# Designing an antibody against a BolA family regulator

Our target is a BolA family transcriptional regulator from Gammaproteobacteria.

Its sequence: MTDNEIIELIQAELPDARVRPDGEGCNFRIAVTSDAFVGKSLLQQHQILNRILKPALESGELHAVTYDTRTPDS

Our starting antibody Fv, numbered sequentially along each chain: VH: EVQLVESGGGLVQPGRSLRLSCTASGFTLFVYVISWVRQAPGKGLEWVAEIRIELRDYHTEYAESVKGRFTISRDDSKSIVYLQMNSLRTEDTALYYCTRSRPKPRGPVPPLYKGMHVWGKGTTVTVSS VL: DIQMTQSPSSVSASVGDRVTITCRASQSISSYLNWYQQKPGKAPKLLIYAASSLRSGVPSRFSGSGSGTDFTLTISSLQPEDFASYFCQQNYSTPYTFGGGTKVEME

Structure prediction before any mutation:
Amino acid sequence: MTDNEIIELIQAELPDARVRPDGEGCNFRIAVTSDAFVGKSLLQQHQILNRILKPALESGELHAVTYDTRTPDS
Amino acid sequence: EVQLVESGGGLVQPGRSLRLSCTASGFTLFVYVISWVRQAPGKGLEWVAEIRIELRDYHTEYAESVKGRFTISRDDSKSIVYLQMNSLRTEDTALYYCTRSRPKPRGPVPPLYKGMHVWGKGTTVTVSS
Amino acid sequence: DIQMTQSPSSVSASVGDRVTITCRASQSISSYLNWYQQKPGKAPKLLIYAASSLRSGVPSRFSGSGSGTDFTLTISSLQPEDFASYFCQQNYSTPYTFGGGTKVEME
Repeated sequence: MTDNEIIELIQAELPDARVRPDGEGCNFRIAVTSDAFVGKSLLQQHQILNRILKPALESGELHAVTYDTRTPDS
Repeated sequence: EVQLVESGGGLVQPGRSLRLSCTASGFTLFVYVISWVRQAPGKGLEWVAEIRIELRDYHTEYAESVKGRFTISRDDSKSIVYLQMNSLRTEDTALYYCTRSRPKPRGPVPPLYKGMHVWGKGTTVTVSS
Repeated sequence: DIQMTQSPSSVSASVGDRVTITCRASQSISSYLNWYQQKPGKAPKLLIYAASSLRSGVPSRFSGSGSGTDFTLTISSLQPEDFASYFCQQNYSTPYTFGGGTKVEME
């Protein structure tokens, strides 16, 4: 999966998201800033992203993903 | 290289069926919305059908002129999209393009929505007696 | 269905001319309007999306404007490679209808 494909998939669900993927092939660190994270625990924030990326995780396009989630005012 | 390659066109009689295939390469198909657009000889462009991604439950939409006769489907594991065309009519004669667009974001976010940014070369369907 | 009325249907022009093509929607489509270029025997190419956003790699002589119902594609100084047909398309709601097209041809 490319950086742009990861960005497009996340922005389909979180249109305000600022997304910075960093990685190669199927191993990524993904920084995401979105209003959708306001009022949510870290676990809840990561669960949102796991749901969005589920097709990529199940297909093996992504194997190891680490999230860095932030709110817009942090 | 990002490509869409259509196949399965041909000459068929009215009332018959035909299945078009659109093979995607150079990109991850399950990220994108796929549409069929047709162009009758010497005419303009007509949107035919779309199929959305898994996050949208593979939702499909059809132009009224083909609704009930055509079915769009996708097999993301094989990177292929199909258009099953039943009960073909002479007015279905056209060059059929497969197109890629990014998924429409939730809510009204026009700047993130980029139109049909990848097109195949098309496959010709001729419906004639 | 949203009808897209495109005008003119054709225009004769010379290299260096300013060309303006209009597209009118039968109801408000906000800025969900795309412009495509098509040369004979080729697939369409996206030029402009979201009414005014230029696709990467498209020359800056192309510009789009408008919102709501009235939209314009402008070619500020026509080049030899710009002789083609141009189509608008709304992607506000399905069916994503196209305009009838405008053929830009050499005078």

Every structure and every change in binding here is a computed prediction, unconfirmed by measurement.

## Trial 1

We begin with heavy-chain K to R at position 104, in CDR-H3, and the modelled interface deteriorates sharply. The lysine only grazes target A12, yet with arginine the antibody cannot be placed reliably. Both side chains are positive, and that faint contact does not explain the loss.

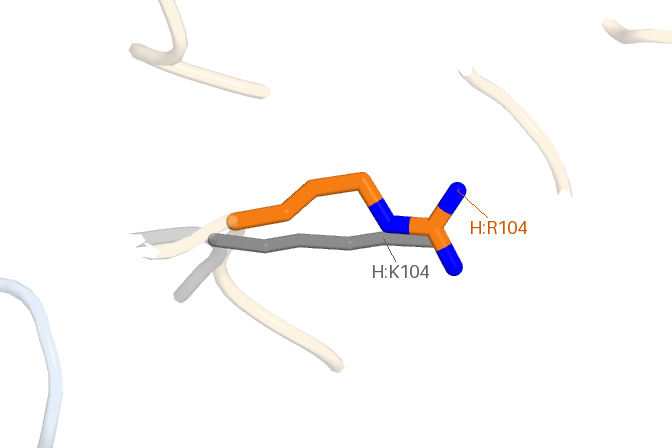
Heavy-chain K to R at position 104, overlaid on the earlier pose, with the old side chain gray and the new orange; target residues, blue in other close-ups, are out of range. Dashes in these pictures mark polar contacts in a single prediction; the description keeps to bonds found in a majority of the models.

## Trial 2

With heavy-chain R to G at position 52, in CDR-H2, the modelled interface improves. Neither residue keeps a steady hold on the target, so the contacts offer no explanation. Perhaps removing a bulky side chain lets the loop settle. This design becomes the baseline, our best so far and the one we build on.

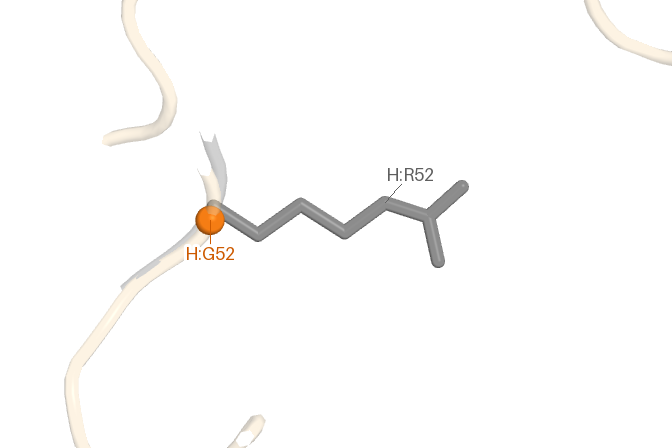
Heavy-chain R to G at position 52, with no target residue near enough to show.

## Trial 3

Now two heavy-chain swaps together: L to K at position 55, in CDR-H2, and R to K at position 106, in CDR-H3. The modelled interface deteriorates badly, leaving no dependable pose. In the baseline, L55 rests against target L9, E13 and I52, while R106 makes a salt bridge to target E13 and a backbone hydrogen bond to A12. Putting charge against hydrophobic residues could be costly, as could shortening the bridging side chain.

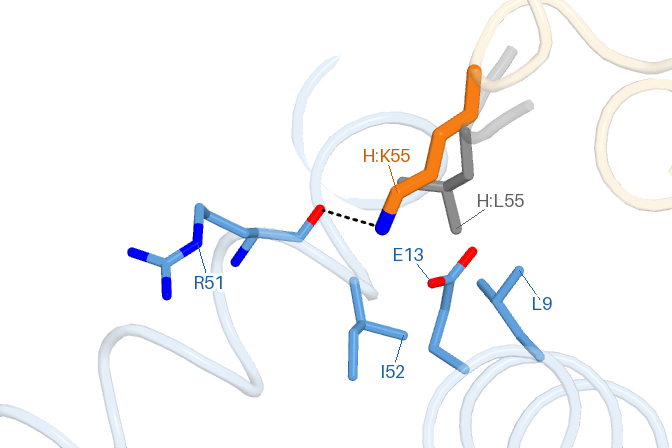
Heavy-chain L to K at position 55, beside target L9, E13, R51 and I52.

## Trial 4

Heavy-chain E to K at position 54, in CDR-H2, improves the modelled interface. The glutamate lies against target P55, close to the like charge of target E58. Lysine forms a salt bridge with E58 instead, so we have probably turned repulsion into attraction. K54 joins G52 in the baseline.

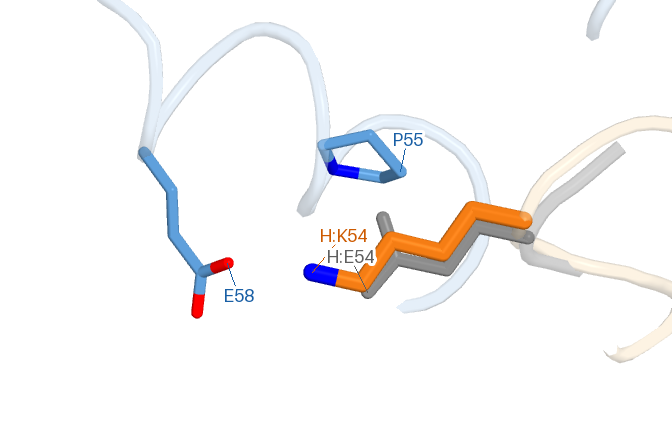
Heavy-chain E to K at position 54, with target P55 and E58.

## Trial 5

Over in CDR-H1, we try heavy-chain L to F at position 29, and the modelled interface deteriorates. Neither residue steadily touches the target, but other contacts shift. Heavy-chain Y32 leaves target E8 and hydrogen-bonds to E5, while heavy-chain L55 trades target L9 for E13. The larger ring may be nudging the loops out of place.

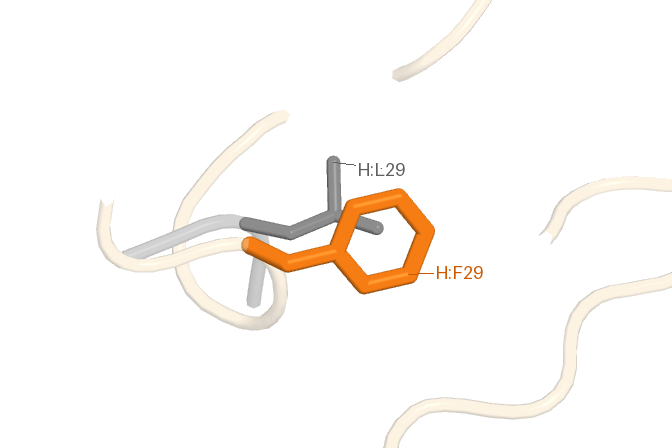
Heavy-chain L to F at position 29, with no target residue in range.

## Trial 6

Take heavy-chain Y to R at position 32, in CDR-H1, together with R to Y at position 56, in CDR-H2. The modelled interface deteriorates severely, and the pose becomes uncertain. Y32 normally lies against target E5 and E8, hydrogen-bonding to the latter. R56 bonds to the backbone of target A12 and pairs its charge with E13, which tyrosine cannot do. Either swap could be responsible.

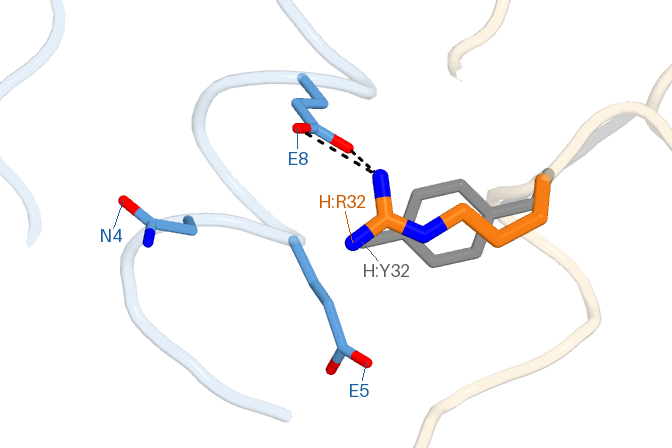
Heavy-chain Y to R at position 32, near target N4, E5 and E8.

## Trial 7

In CDR-H3, we combine heavy-chain K to R at position 104 with H to P at position 117. The modelled interface improves. R104 grazes target A12 just as lysine does, and P117 gives up a faint contact with target E8. Elsewhere, heavy-chain V31 takes over from L55 in packing against target L9.

Proline may favor a useful loop shape. But our earlier test of R104 alone used a different baseline, so we cannot credit either swap individually. We carry both forward.

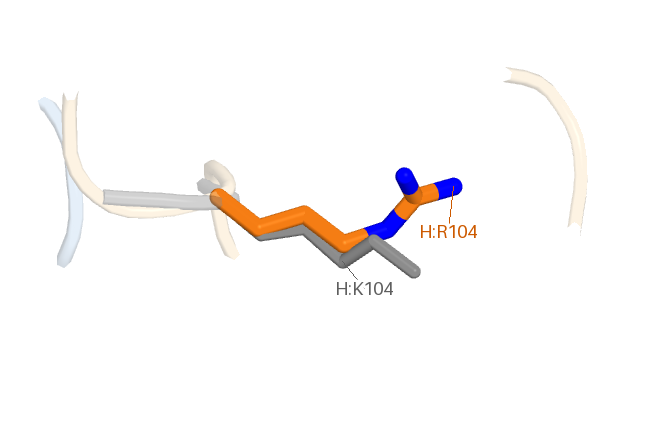
Heavy-chain K to R at position 104, with no target residue close enough to draw.

## Trial 8

The swap is heavy-chain P to S at position 105, in CDR-H3, and the modelled interface deteriorates steeply. Proline brushes target A12 and P15; serine brushes those and Q11. Nearby, heavy-chain R102 moves its hydrogen bond from the backbone of target E8 to Q11. With so little direct contact, proline's value may lie in restraining the loop.

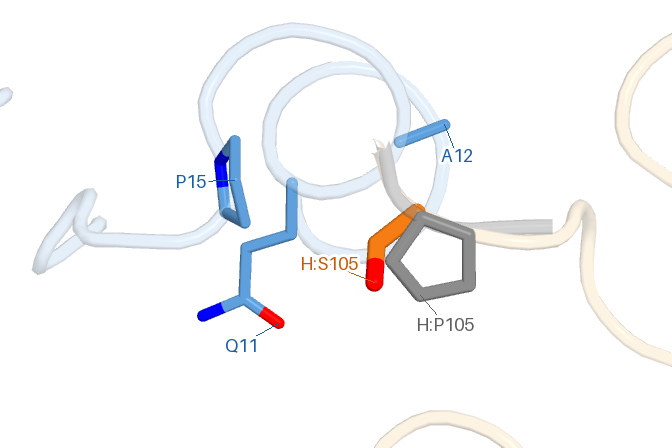
Heavy-chain P to S at position 105, alongside target Q11, A12 and P15.

## Trial 9

What about heavy-chain V to A at position 31, in CDR-H1? The modelled interface deteriorates greatly. Valine fits against E5 and L9, one turn apart on a target helix, whereas alanine makes no lasting contact. It seems simply too short to reach.

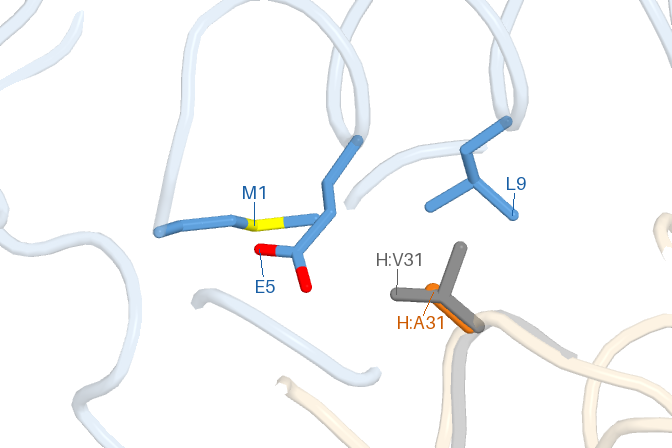
Heavy-chain V to A at position 31, facing target M1, E5 and L9.

## Trial 10

Next door, heavy-chain Y to W at position 32 makes the modelled interface deteriorate sharply. Tyrosine leans on target E5 and hydrogen-bonds to E8. Tryptophan touches both, but its hydrogen bond goes to E5. That suggests the reach of the tyrosine hydroxyl matters more than extra aromatic surface.

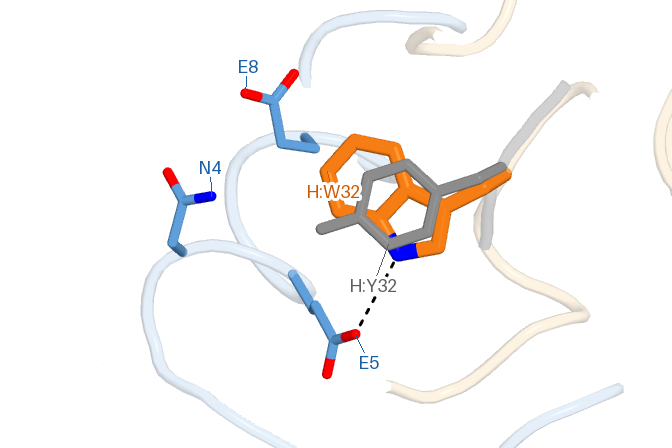
Heavy-chain Y to W at position 32, with target N4, E5 and E8.

## Trial 11

Back in CDR-H2, with heavy-chain L to D at position 55, the modelled interface deteriorates drastically. Leucine sits against target E13 and I52; with aspartate, no convincing pose emerges. A negative charge would plausibly repel E13 and make a poor neighbor for hydrophobic I52.

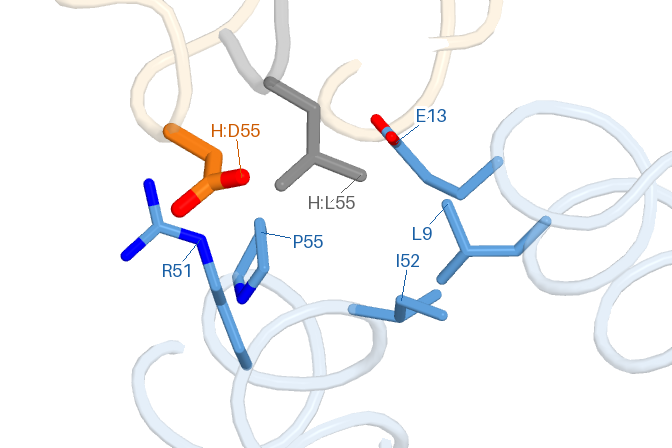
Heavy-chain L to D at position 55, among target L9, E13, R51, I52 and P55.

## Trial 12

Staying in that loop, we pair heavy-chain L to V at position 55 with R to Y at position 56. The modelled interface deteriorates heavily, and we cannot say where the antibody sits. Valine may fall short of leucine's contacts with target E13 and I52, and tyrosine cannot replace arginine's salt bridge to E13. Neither swap is tested alone, so their effects remain entangled.

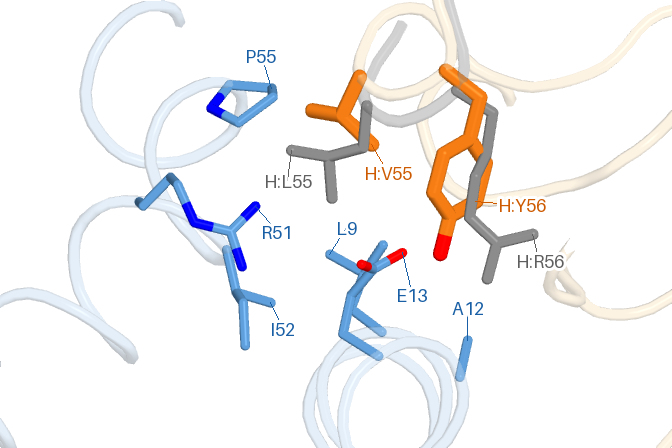
Heavy-chain L to V at position 55 and R to Y at position 56, overlaid on the earlier pose near target L9, A12, E13 and I52.

## Trial 13

When we make heavy-chain V to R at position 31, the modelled interface deteriorates severely. You might expect arginine to pair with target E5, but no reliable pose results. Valine also touches hydrophobic target L9, and a long, charged side chain probably fits that spot poorly.

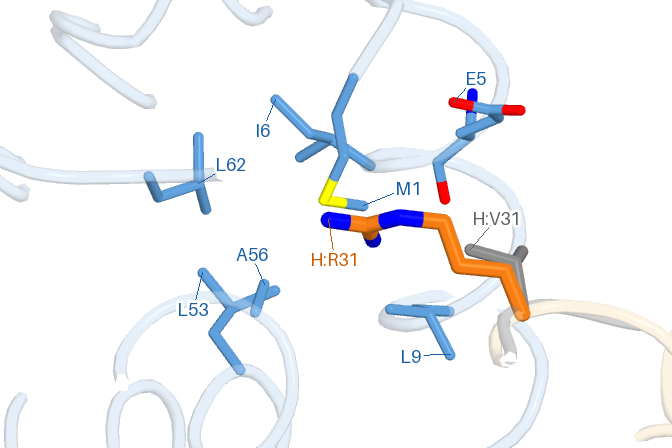
Heavy-chain V to R at position 31, superposed on the earlier pose among target residues including M1, E5, I6 and L9.

## Trial 14

Here we have heavy-chain F to I at position 30, in CDR-H1, and P to K at position 103, in CDR-H3. Together they make the modelled interface deteriorate greatly, with no trustworthy placement. F30 covers target P55, A56 and E61, while P103 rests on target A12. The cause could be the lost aromatic face, a looser loop, or both.

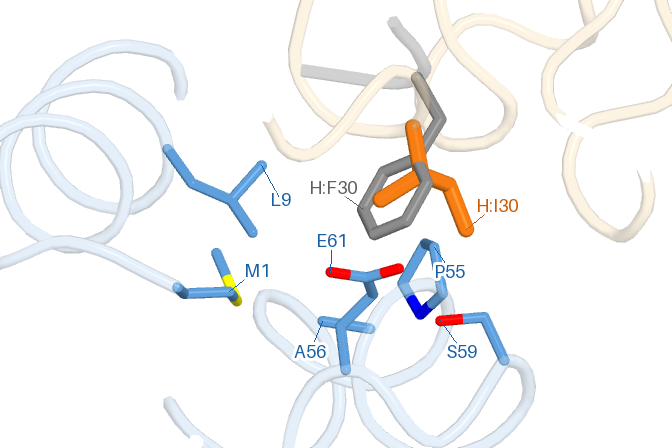
Heavy-chain F to I at position 30, with target residues including P55, A56 and E61.

## Trial 15

Heavy-chain P to E at position 105 brings a large deterioration in the modelled interface. Glutamate actually packs against target P15, which proline only skims. But heavy-chain R102 loses its hydrogen bond to the backbone of target E8, and target L9 passes from heavy-chain V31 to L55. Serine costs us that same bond, which supports a loop-shaping role for proline.

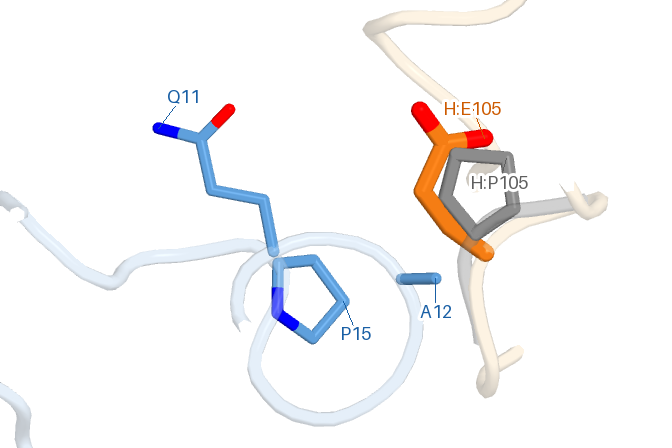
Heavy-chain P to E at position 105, near target Q11, A12 and P15.

## Trial 16

Farther along CDR-H3 comes heavy-chain L to Q at position 112, and the modelled interface deteriorates. Leucine meets target P15, while glutamine finds no steady partner, probably because that ring suits a nonpolar neighbor. Heavy-chain T28 also loses contact with target E61, and we see the same shifts around target E8 and L9 as in the previous trial.

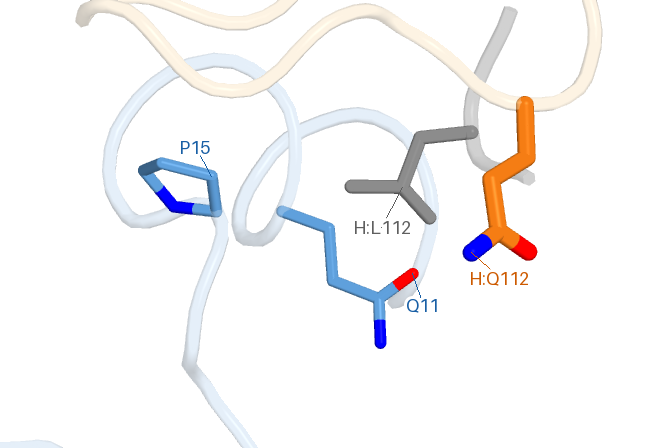
Heavy-chain L to Q at position 112, beside target Q11 and P15.

## Trial 17

With heavy-chain F to S at position 30, the modelled interface deteriorates sharply. Serine gains a hydrogen bond to target E61 but gives up the ring's packing across P55, A56 and E61. One polar contact apparently cannot replace that broad surface.

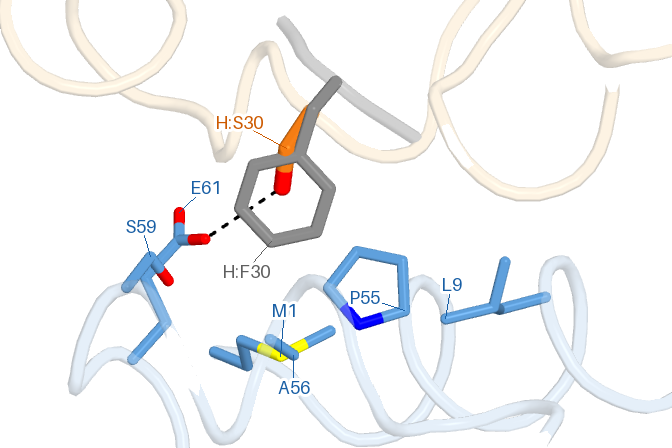
Heavy-chain F to S at position 30, facing target residues including P55, A56 and E61.

## What this target wants

Our best design is the baseline from trial 7: VH: EVQLVESGGGLVQPGRSLRLSCTASGFTLFVYVISWVRQAPGKGLEWVAEIGIKLRDYHTEYAESVKGRFTISRDDSKSIVYLQMNSLRTEDTALYYCTRSRPRPRGPVPPLYKGMPVWGKGTTVTVSS VL: DIQMTQSPSSVSASVGDRVTITCRASQSISSYLNWYQQKPGKAPKLLIYAASSLRSGVPSRFSGSGSGTDFTLTISSLQPEDFASYFCQQNYSTPYTFGGGTKVEME

It carries four heavy-chain swaps: R to G at position 52, E to K at position 54, K to R at position 104 and H to P at position 117. Its modelled interface is greatly improved over the start, and its pose is predicted with confidence.

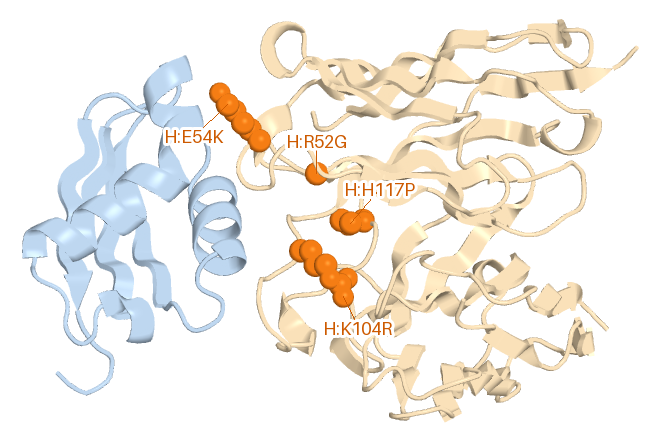
The final complex, with the target pale blue, the antibody pale orange and the changed side chains as orange spheres.

So what do the predictions favor? First, a heavy chain that complements the target's glutamates. K54 pairs with target E58, and R56 and R106 with target E13. T28 hydrogen-bonds to target E5, while Y32 and R102 bond to the side chain and backbone of target E8, respectively.

Second, they favor well-sized hydrophobic side chains on the heavy chain: aromatic F30 over target P55 and A56, compact V31 against target L9, L55 against target I52, and L112 against target P15.

Third, loop shape appears to matter. The predictions favor heavy-chain G52, proline at 105, and R104 with P117 as a pair, while P103 stays against target A12.

On the heavy chain, they argue against negative charge at 54 or 55, larger side chains at 29 or 32, shrinking or charging 31, and trading the hydrophobic packing at 30 or 112 for a polar group.